# Redesigning a helical minibinder against a bacterial tRNA methyltransferase

The target is tRNA (guanine-N(7)-)-methyltransferase from Bacteria.

Target sequence: MTGTGRSQQQTAEADSGERRELEQPFTVAPGQRKIRSFVLRQGRFTPAQQRAFEALWSRYGLDYAGAPRDFDSVFARHAPRVVEIGFGNGEALRFAAKQDPSRDYIGIEVHAPGVGRLLNWLDEDASDHVRVYRHDAVEVLAHEIADGSLDEVRIYFPDPWHKKRHHKRRLVQAEFAGLLTRKLRIGGRLHLATDWEAYAEHMWDVLEATPGLVNVAGPREAAPRPEWRPQTHFETRGQKLGHGVWDLLYERWQA

Starting binder sequence: MSDEELFEEALEVLRRINAKEEPDKEDLKEFNKLIRELLRRIRSGRSSADKNKERIKRMIEILKELKEKVKDKSIKLYLEKVLEVVS

Backbone model:
């Protein structure tokens, strides 16, 4: 399925060729609203990516089971955990993990070519402190990740769904922000990046209103790009043309 | 800087914010940095809220006053979040 509305905003993407909308309500804790997840169809592996998946999934992959997971056993150590949601082709996740062997990294993506590409990179780098879910992020967060257990959550360049009729498909919504907040430890951080100004405004609207999250740079401020998020080709050109990327950094202060 | 000095600096910035009809953006950023450091010290066990009880009480009073007079919605939400943590 995964068709982005075929927007062409996706970096390095080869045409994946199909789309399917995922709409799956779920229930997290009593008193919480149902959360729906909209994703583009997940695409298809190339033959090389299929071989990578078959060869490497047992080493780096986590099959969604719908139950709490013991990540200390998965990683064979107790370390702070970082989640990247929608890692795309995996470039940012790979880059960050290579520079940071002290934390455990979990990537969550539904797009098959991205998963296949990242698996090959993890093998090349021998990055045994990285694991990958090929599954819906809301379900993974809600059912497999313990509350208060994450040091950081990263969401880079989520689909802006720029047409007004599609705004409900945006990943960053009040219920999802609440879920992320509950999964972060006190003092843990949520880092977002977007190159779509209207989505940055939407993110501020949602996150400023999310209990327990505080903007590290001050109310409605953008943060400097951190060194672990590689500068995109678009960012370099956009800076020269007066167009940029908004990094938003939030910290969990309280439940 | 000692915890007492850090609390006094945060109070001074907060009083400066409160002296204006609308909070100054740079003062809010400065206050945010100071309160984040205070929280970090308290969470790590390197600071005691008991020794700064009166400073915290004064901070709460100013924060409540600011929350009532500020018009900007995002700043009100920010002040609510700070109050939740220090109260």
């Amino acid at each position: 399925m995964t068709g982005t509305g075929r927007s062409q905003q996706q970096t390095a993407e080869a045409d994946s060729g199909e789309r399917r909308e995922l709409e799956q309500p779920f229930t997290v804790a009593p008193g919480q609203r149902k959360i729906r997840s909209f994703v583009l169809r997940q695409g298809r592996f190339t033959p090389a990516q299929q071989r990578a998946f078959e060869a490497l999934w047992s080493r780096y992959g986590l099959d969604y089971a719908g139950a709490p997971r013991d990540f200390d056993s998965v990683f064979a150590r107790h370390a702070p955990r970082v989640v990247e949601i929608g890692f795309g082709n995996g470039e940012a996740l790979r880059f960050a993990a290579k520079q940071d062997p002290s934390r455990d990294y979990i990537g969550i993506e539904v797009h098959a070519p991205g998963v296949g590409r990242l698996l090959n990179w993890l093998d090349e780098d021998a990055s045994d402190h990285v694991r990958v879910y090929r599954h819906d992020a809301v379900e993974v967060l809600a059912h497999e990740i313990a509350d208060g257990s994450l040091d950081e959550v990263r969401i880079y360049f989520p689909d802006p769904w720029h047409k007004k009729r599609h705004h409900k498909r945006r990943l960053v919504q009040a219920e999802f922000a609440g879920l992320l907040t509950r999964k972060l430890r006190i003092g843990g951080r949520l880092h977002l990046a977007t190159d779509w100004e209207a989505y940055a405004e939407h993110m501020w609207d949602v996150l400023e209103a999310t209990p327990g999250l505080v903007n590290v740079a001050g109310p409605r401020e953008a943060a400097p790009r951190p060194e672990w998020r590689p500068q995109t080709h678009f960012e370099t050109r956009g800076q020269k043309l007066g167009h940029g990327v908004w990094d938003l950094l939030y910290e969990r202060w309280q439940a | 800087m000692s915890d007492e000095e850090l609390f006094e600096e945060a109070l001074e910035v907060l009083r400066r914010i409160n002296a204006k009809e609308e909070p100054d953006k740079e003062d809010l950023k400065e206050f945010n940095k100071l309160i984040r450091e205070l929280l970090r010290r308290i969470r790590s066990g390197r600071s005691s809220a008991d020794k700064n009880k009166e400073r915290i009480k004064r901070m709460i009073e100013i924060l409540k006053e600011l929350k009532e007079k500020v018009k900007d919605k995002s700043i009100k939400l920010y002040l609510e979040k700070v109050l939740e943590v220090v109260s």

All structures and binding effects described here are computed predictions; none has been measured in an experiment.

1. The first round puts glutamate in place of Arg43, on the binder's helix 2, and computed binding goes down. In the starting design, Arg43 packs against the target's Ile186 and its side chain hydrogen-bonds to the backbone of the target's Trp253. Glu43 keeps only a faint contact with Ile186, and the hydrogen bond is gone. The shorter side chain, with its charge reversed, is probably a poor substitute for arginine here. The starting design remains the current lead.

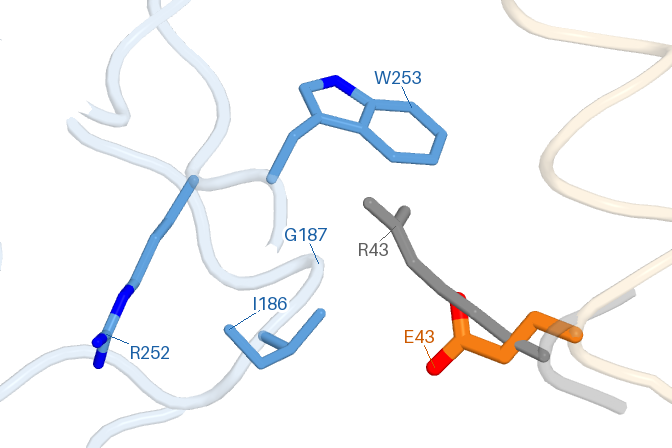
Glutamate (orange) in place of the binder's Arg43 (gray), with the target's Ile186, Gly187, Arg252 and Trp253 in blue. These views use one predicted model apiece and draw its polar contacts as dashes; only those that persist from model to model count as bonds in the text.

2. Next comes isoleucine in place of Val82, on helix 4, and again computed binding drops. Valine packs against the target's Trp253, and isoleucine does too, so the direct contact survives. The changes lie elsewhere: the binder's Lys25 now packs on the target's Pro219 rather than Glu221, Leu28 also reaches Pro219, Glu26 comes near the like-charged Glu221, and Leu77 loses its packing on Ala209. The extra bulk may be enough to shift the binder slightly. The starting design stays in the lead.

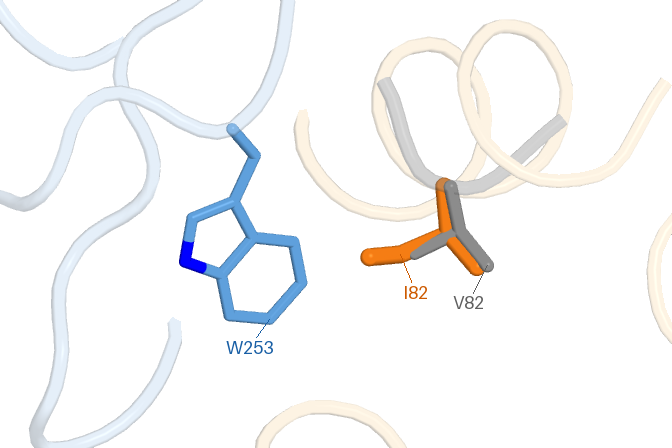
Isoleucine in place of the binder's Val82, beside the target's Trp253.

3. The same position is then tried with glycine in place of Val82, and computed binding falls a long way. The model no longer settles on a reliable placement for the binder, so there are no new contacts to interpret. What can be said is that glycine has no side chain to offer Trp253, where valine had a nonpolar one, and that loss probably contributes. The lead does not change.

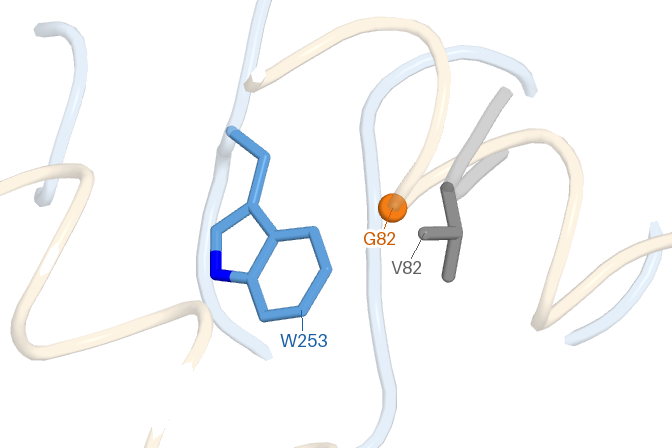
Glycine in place of the binder's Val82, with the target's Trp253 shown.

4. Methionine in place of Lys25, on helix 2, lowers computed binding. Lys25 packs on the target's Glu221 and forms a salt bridge with it. Met25 makes only fleeting contact with Glu221 and the neighboring Pro219. Methionine is long but uncharged, so the likeliest cost is the lost attraction to the glutamate. Lysine is kept in the current lead.

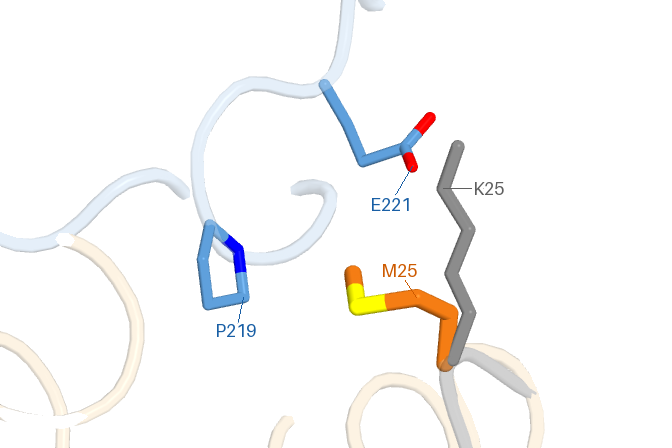
Methionine in place of the binder's Lys25, near the target's Pro219 and Glu221, with the old binder laid onto the new pose.

5. This round's mutation is arginine in place of Asn32, also on helix 2, and the predicted loss of binding is large. The asparagine side chain hydrogen-bonds to the backbone of the target's Asn215 and Val216. Arg32 bonds instead to the backbone of Ala217 and packs on Gly218. Around it, the binder's Lys25 and Lys29 stop packing on Glu221, and Lys29 loses its salt bridge there. Arg43 gains a salt bridge to Glu251 and Leu77 packs on Glu208, but these do not rescue the score. Arginine is probably too large to take over asparagine's role. Asn32 stays.

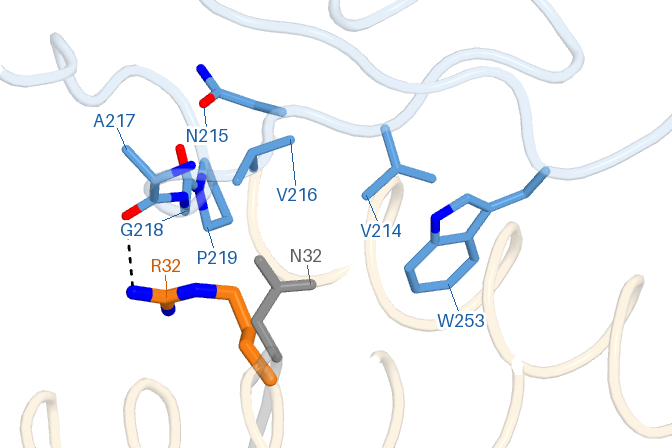
Arginine in place of the binder's Asn32, with the target's residues from Val214 to Pro219 and Trp253.

6. With arginine in place of Lys81, on helix 4, computed binding goes down. The lysine side chain hydrogen-bonds to the backbone of the target's Leu207, Glu208, Thr210 and Leu213, and packs on Leu213 and Val214. Arg81 bonds to the backbone of Ala209 and Thr210 and packs on Val214 alone. Since the positive charge is unchanged, the difference probably comes from arginine's larger, differently shaped end group. The current lead is still the starting design.

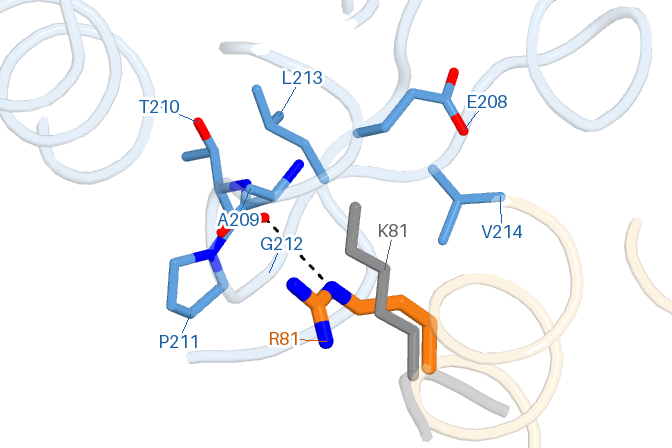
Arginine in place of the binder's Lys81, with the target's residues from Glu208 to Val214.

7. Arg43 is revisited, this time with valine in its place, and computed binding declines once more. Val43 holds no lasting contact with the target, so both the packing on Ile186 and the hydrogen bond to the backbone of Trp253 disappear. Valine's side chain is short and cannot hydrogen-bond, which likely explains the loss. Arginine remains at this position in the lead.

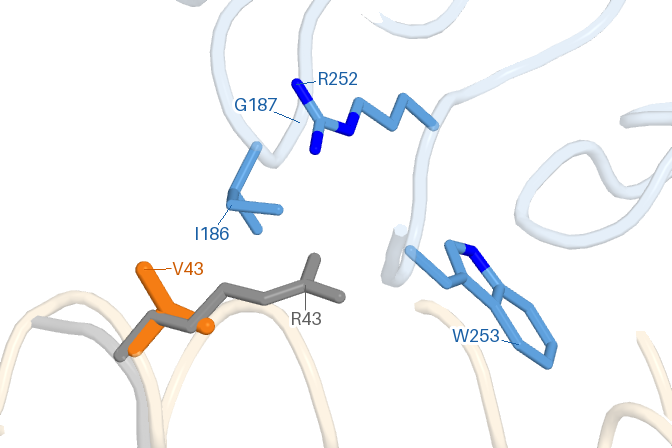
Valine in place of the binder's Arg43, with the target's Ile186, Gly187, Arg252 and Trp253.

8. Phenylalanine in place of Lys81 brings a steep fall in computed binding. The predicted complex becomes too uncertain for its contacts to be read. Lysine's place among the backbone groups of the target's 207 to 213 stretch depends on hydrogen bonds, and phenylalanine's nonpolar ring can make none of them in the ordinary way; this is a probable cause. Lys81 is retained.

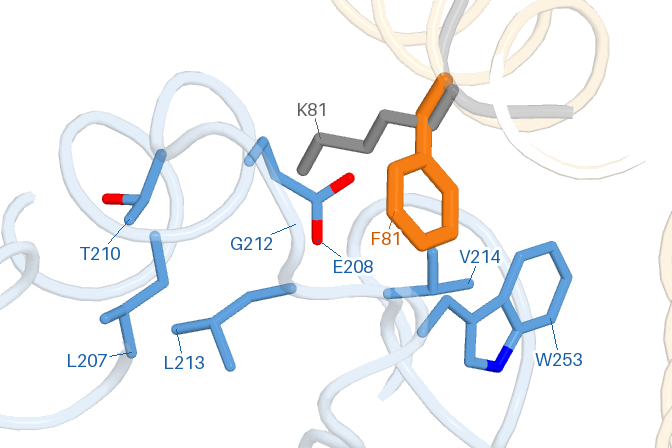
Phenylalanine in place of the binder's Lys81, laid onto the earlier design's pose, with the target's Leu207, Glu208, Thr210, Gly212, Leu213, Val214 and Trp253.

9. Leucine now stands in place of Asn32, and computed binding falls sharply. Here too the model gives no dependable arrangement of the two proteins. Leucine is close to asparagine in size but has no polar group, so it cannot replace the hydrogen bonds to the backbone of the target's Asn215 and Val216. That is probably a large part of the problem. The lead keeps its asparagine.

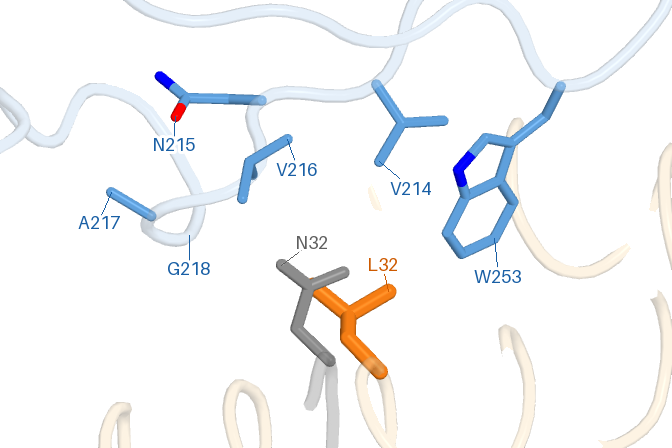
Leucine in place of the binder's Asn32, with the target's residues from Val214 to Gly218 and Trp253.

10. Proline in place of Lys25 is heavily penalized, with computed binding far below that of the current lead. No trustworthy pose emerges. Like methionine, proline cannot form the salt bridge to the target's Glu221. It is also short and rigid, which may account for the greater damage, though the contacts cannot confirm this. The starting design is still the one to beat.

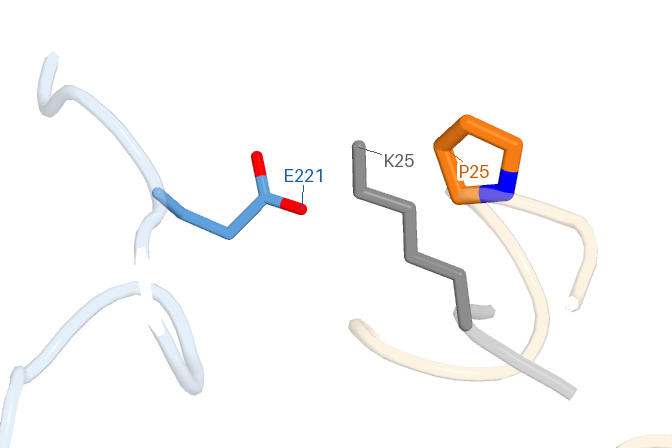
Proline in place of the binder's Lys25, laid onto the earlier design's pose, with the target's Glu221.

11. In this round methionine takes the place of Ile35, on helix 2, and computed binding goes up. Both side chains pack on the target's Trp253. Elsewhere, the backbone of the binder's Glu84 gains a hydrogen bond to Gln254, while Ser74 loses its packing on Arg220 and Val82 its packing on Trp253. Methionine's longer, more flexible side chain may suit the broad aromatic surface better, but the mixed contact changes do not settle the matter. The design with Met35 becomes the current lead.

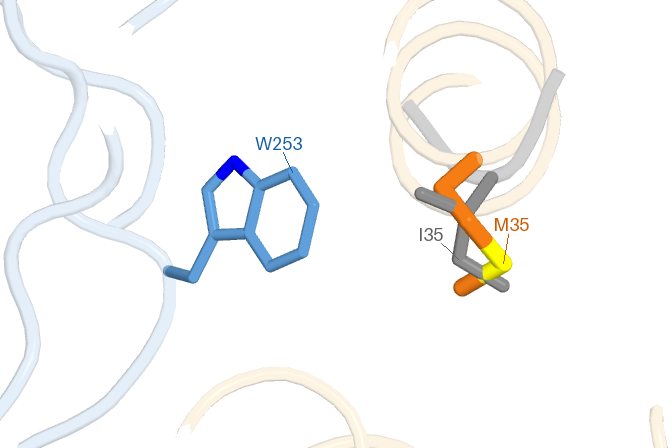
Methionine in place of the binder's Ile35, beside the target's Trp253.

12. Leucine in place of Arg36, added to the Met35 design, raises computed binding again. Arg36 packs on the target's Val216 and Trp253 and has a salt bridge to Glu251, but it also sits near the like-charged Arg189. Leu36 keeps the packing on Val216 and Trp253, and the binder's Arg43 now forms a salt bridge with Glu251. Leucine probably helps by suiting the nonpolar neighbors without bringing a positive charge close to Arg189. The lead now carries both Met35 and Leu36.

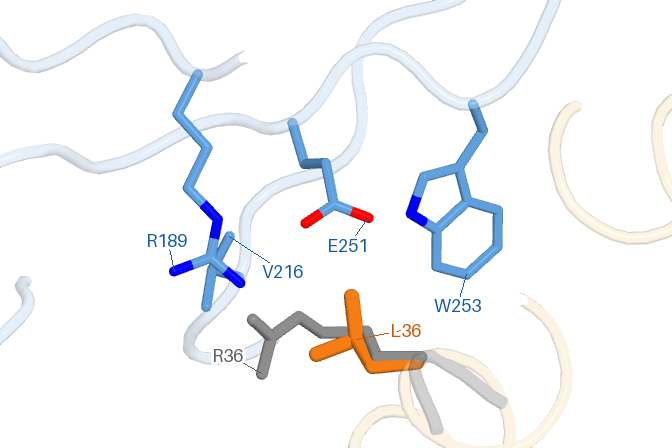
Leucine in place of the binder's Arg36, with the target's Arg189, Val216, Glu251 and Trp253.

13. Glycine in place of Tyr78, on helix 4, causes a large drop in computed binding. Tyr78 packs on the target's Val214 and Pro219; with glycine, the model cannot place the binder with confidence. Removing a large aromatic side chain probably leaves this part of the interface unfilled. The Met35 and Leu36 design holds its lead.

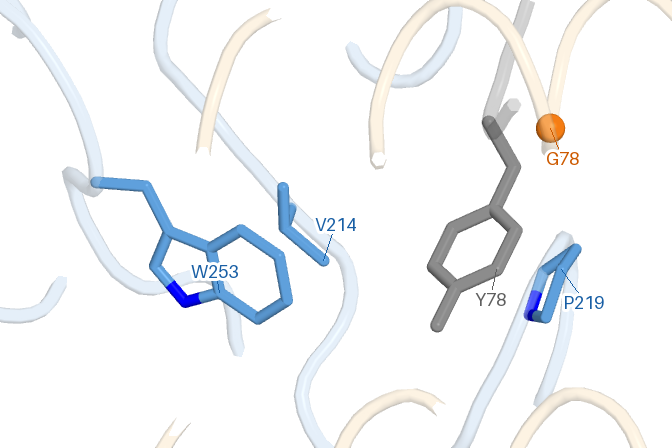
Glycine in place of the binder's Tyr78, laid onto the earlier design's pose, with the target's Val214, Pro219 and Trp253.

14. Proline in place of Val85, near the end of helix 4, also sends computed binding down a long way. Val85 packs on the target's Trp253, whereas Pro85 has no stable contact. The binder's Arg43 swaps its salt bridge with Glu251 for packing on Trp253, and Arg40 takes up the salt bridge while sitting near the like-charged Arg189. Leu77 loses Ala209, and Lys81 loses its bond to the backbone of Thr210. Proline's rigid ring probably fits poorly in a helix at this point. The mutation is not carried forward.

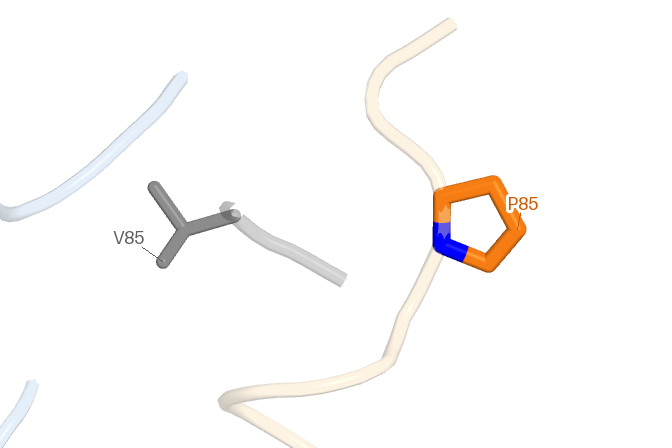
Proline in place of the binder's Val85, with the old binder laid onto the new pose and no target residue close enough to be drawn.

The best design overall is therefore the starting binder with methionine at position 35 and leucine at position 36. Its computed binding is far better than the start's, and its predicted interface is confident.

Final binder sequence: MSDEELFEEALEVLRRINAKEEPDKEDLKEFNKLMLELLRRIRSGRSSADKNKERIKRMIEILKELKEKVKDKSIKLYLEKVLEVVS

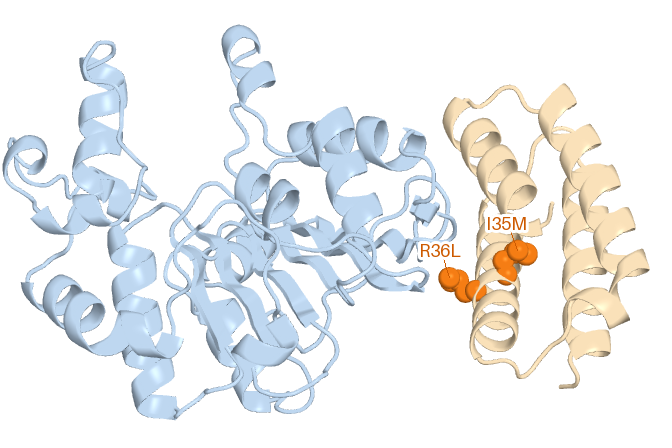
The whole final complex, with the target in pale blue, the binder in pale orange and the side chains that differ from the start as orange spheres.

What this target wants, according to the predictions, is a nonpolar center with well-placed polar contacts around it. The target's Trp253 favors nonpolar partners: methionine at 35, leucine at 36 and valine at 85, with Leu39 also packing there though never tested. At 82, valine scores better than isoleucine or glycine, but both were tried before Met35 arrived, after which Val82 no longer packs on Trp253. Tyr78 fills the area by Val214 and Pro219, and losing its side chain is costly.

The polar positions look more exacting. Asn32 and Lys81 bond to the target's backbone, and neither a larger polar residue nor a nonpolar one replaces them well. Position 25 favors a positive charge facing Glu221, and position 43 favors arginine over glutamate or valine. The predictions advise against glycine at 78 or 82, proline at 25 or 85, and a positive charge at 36, near Arg189.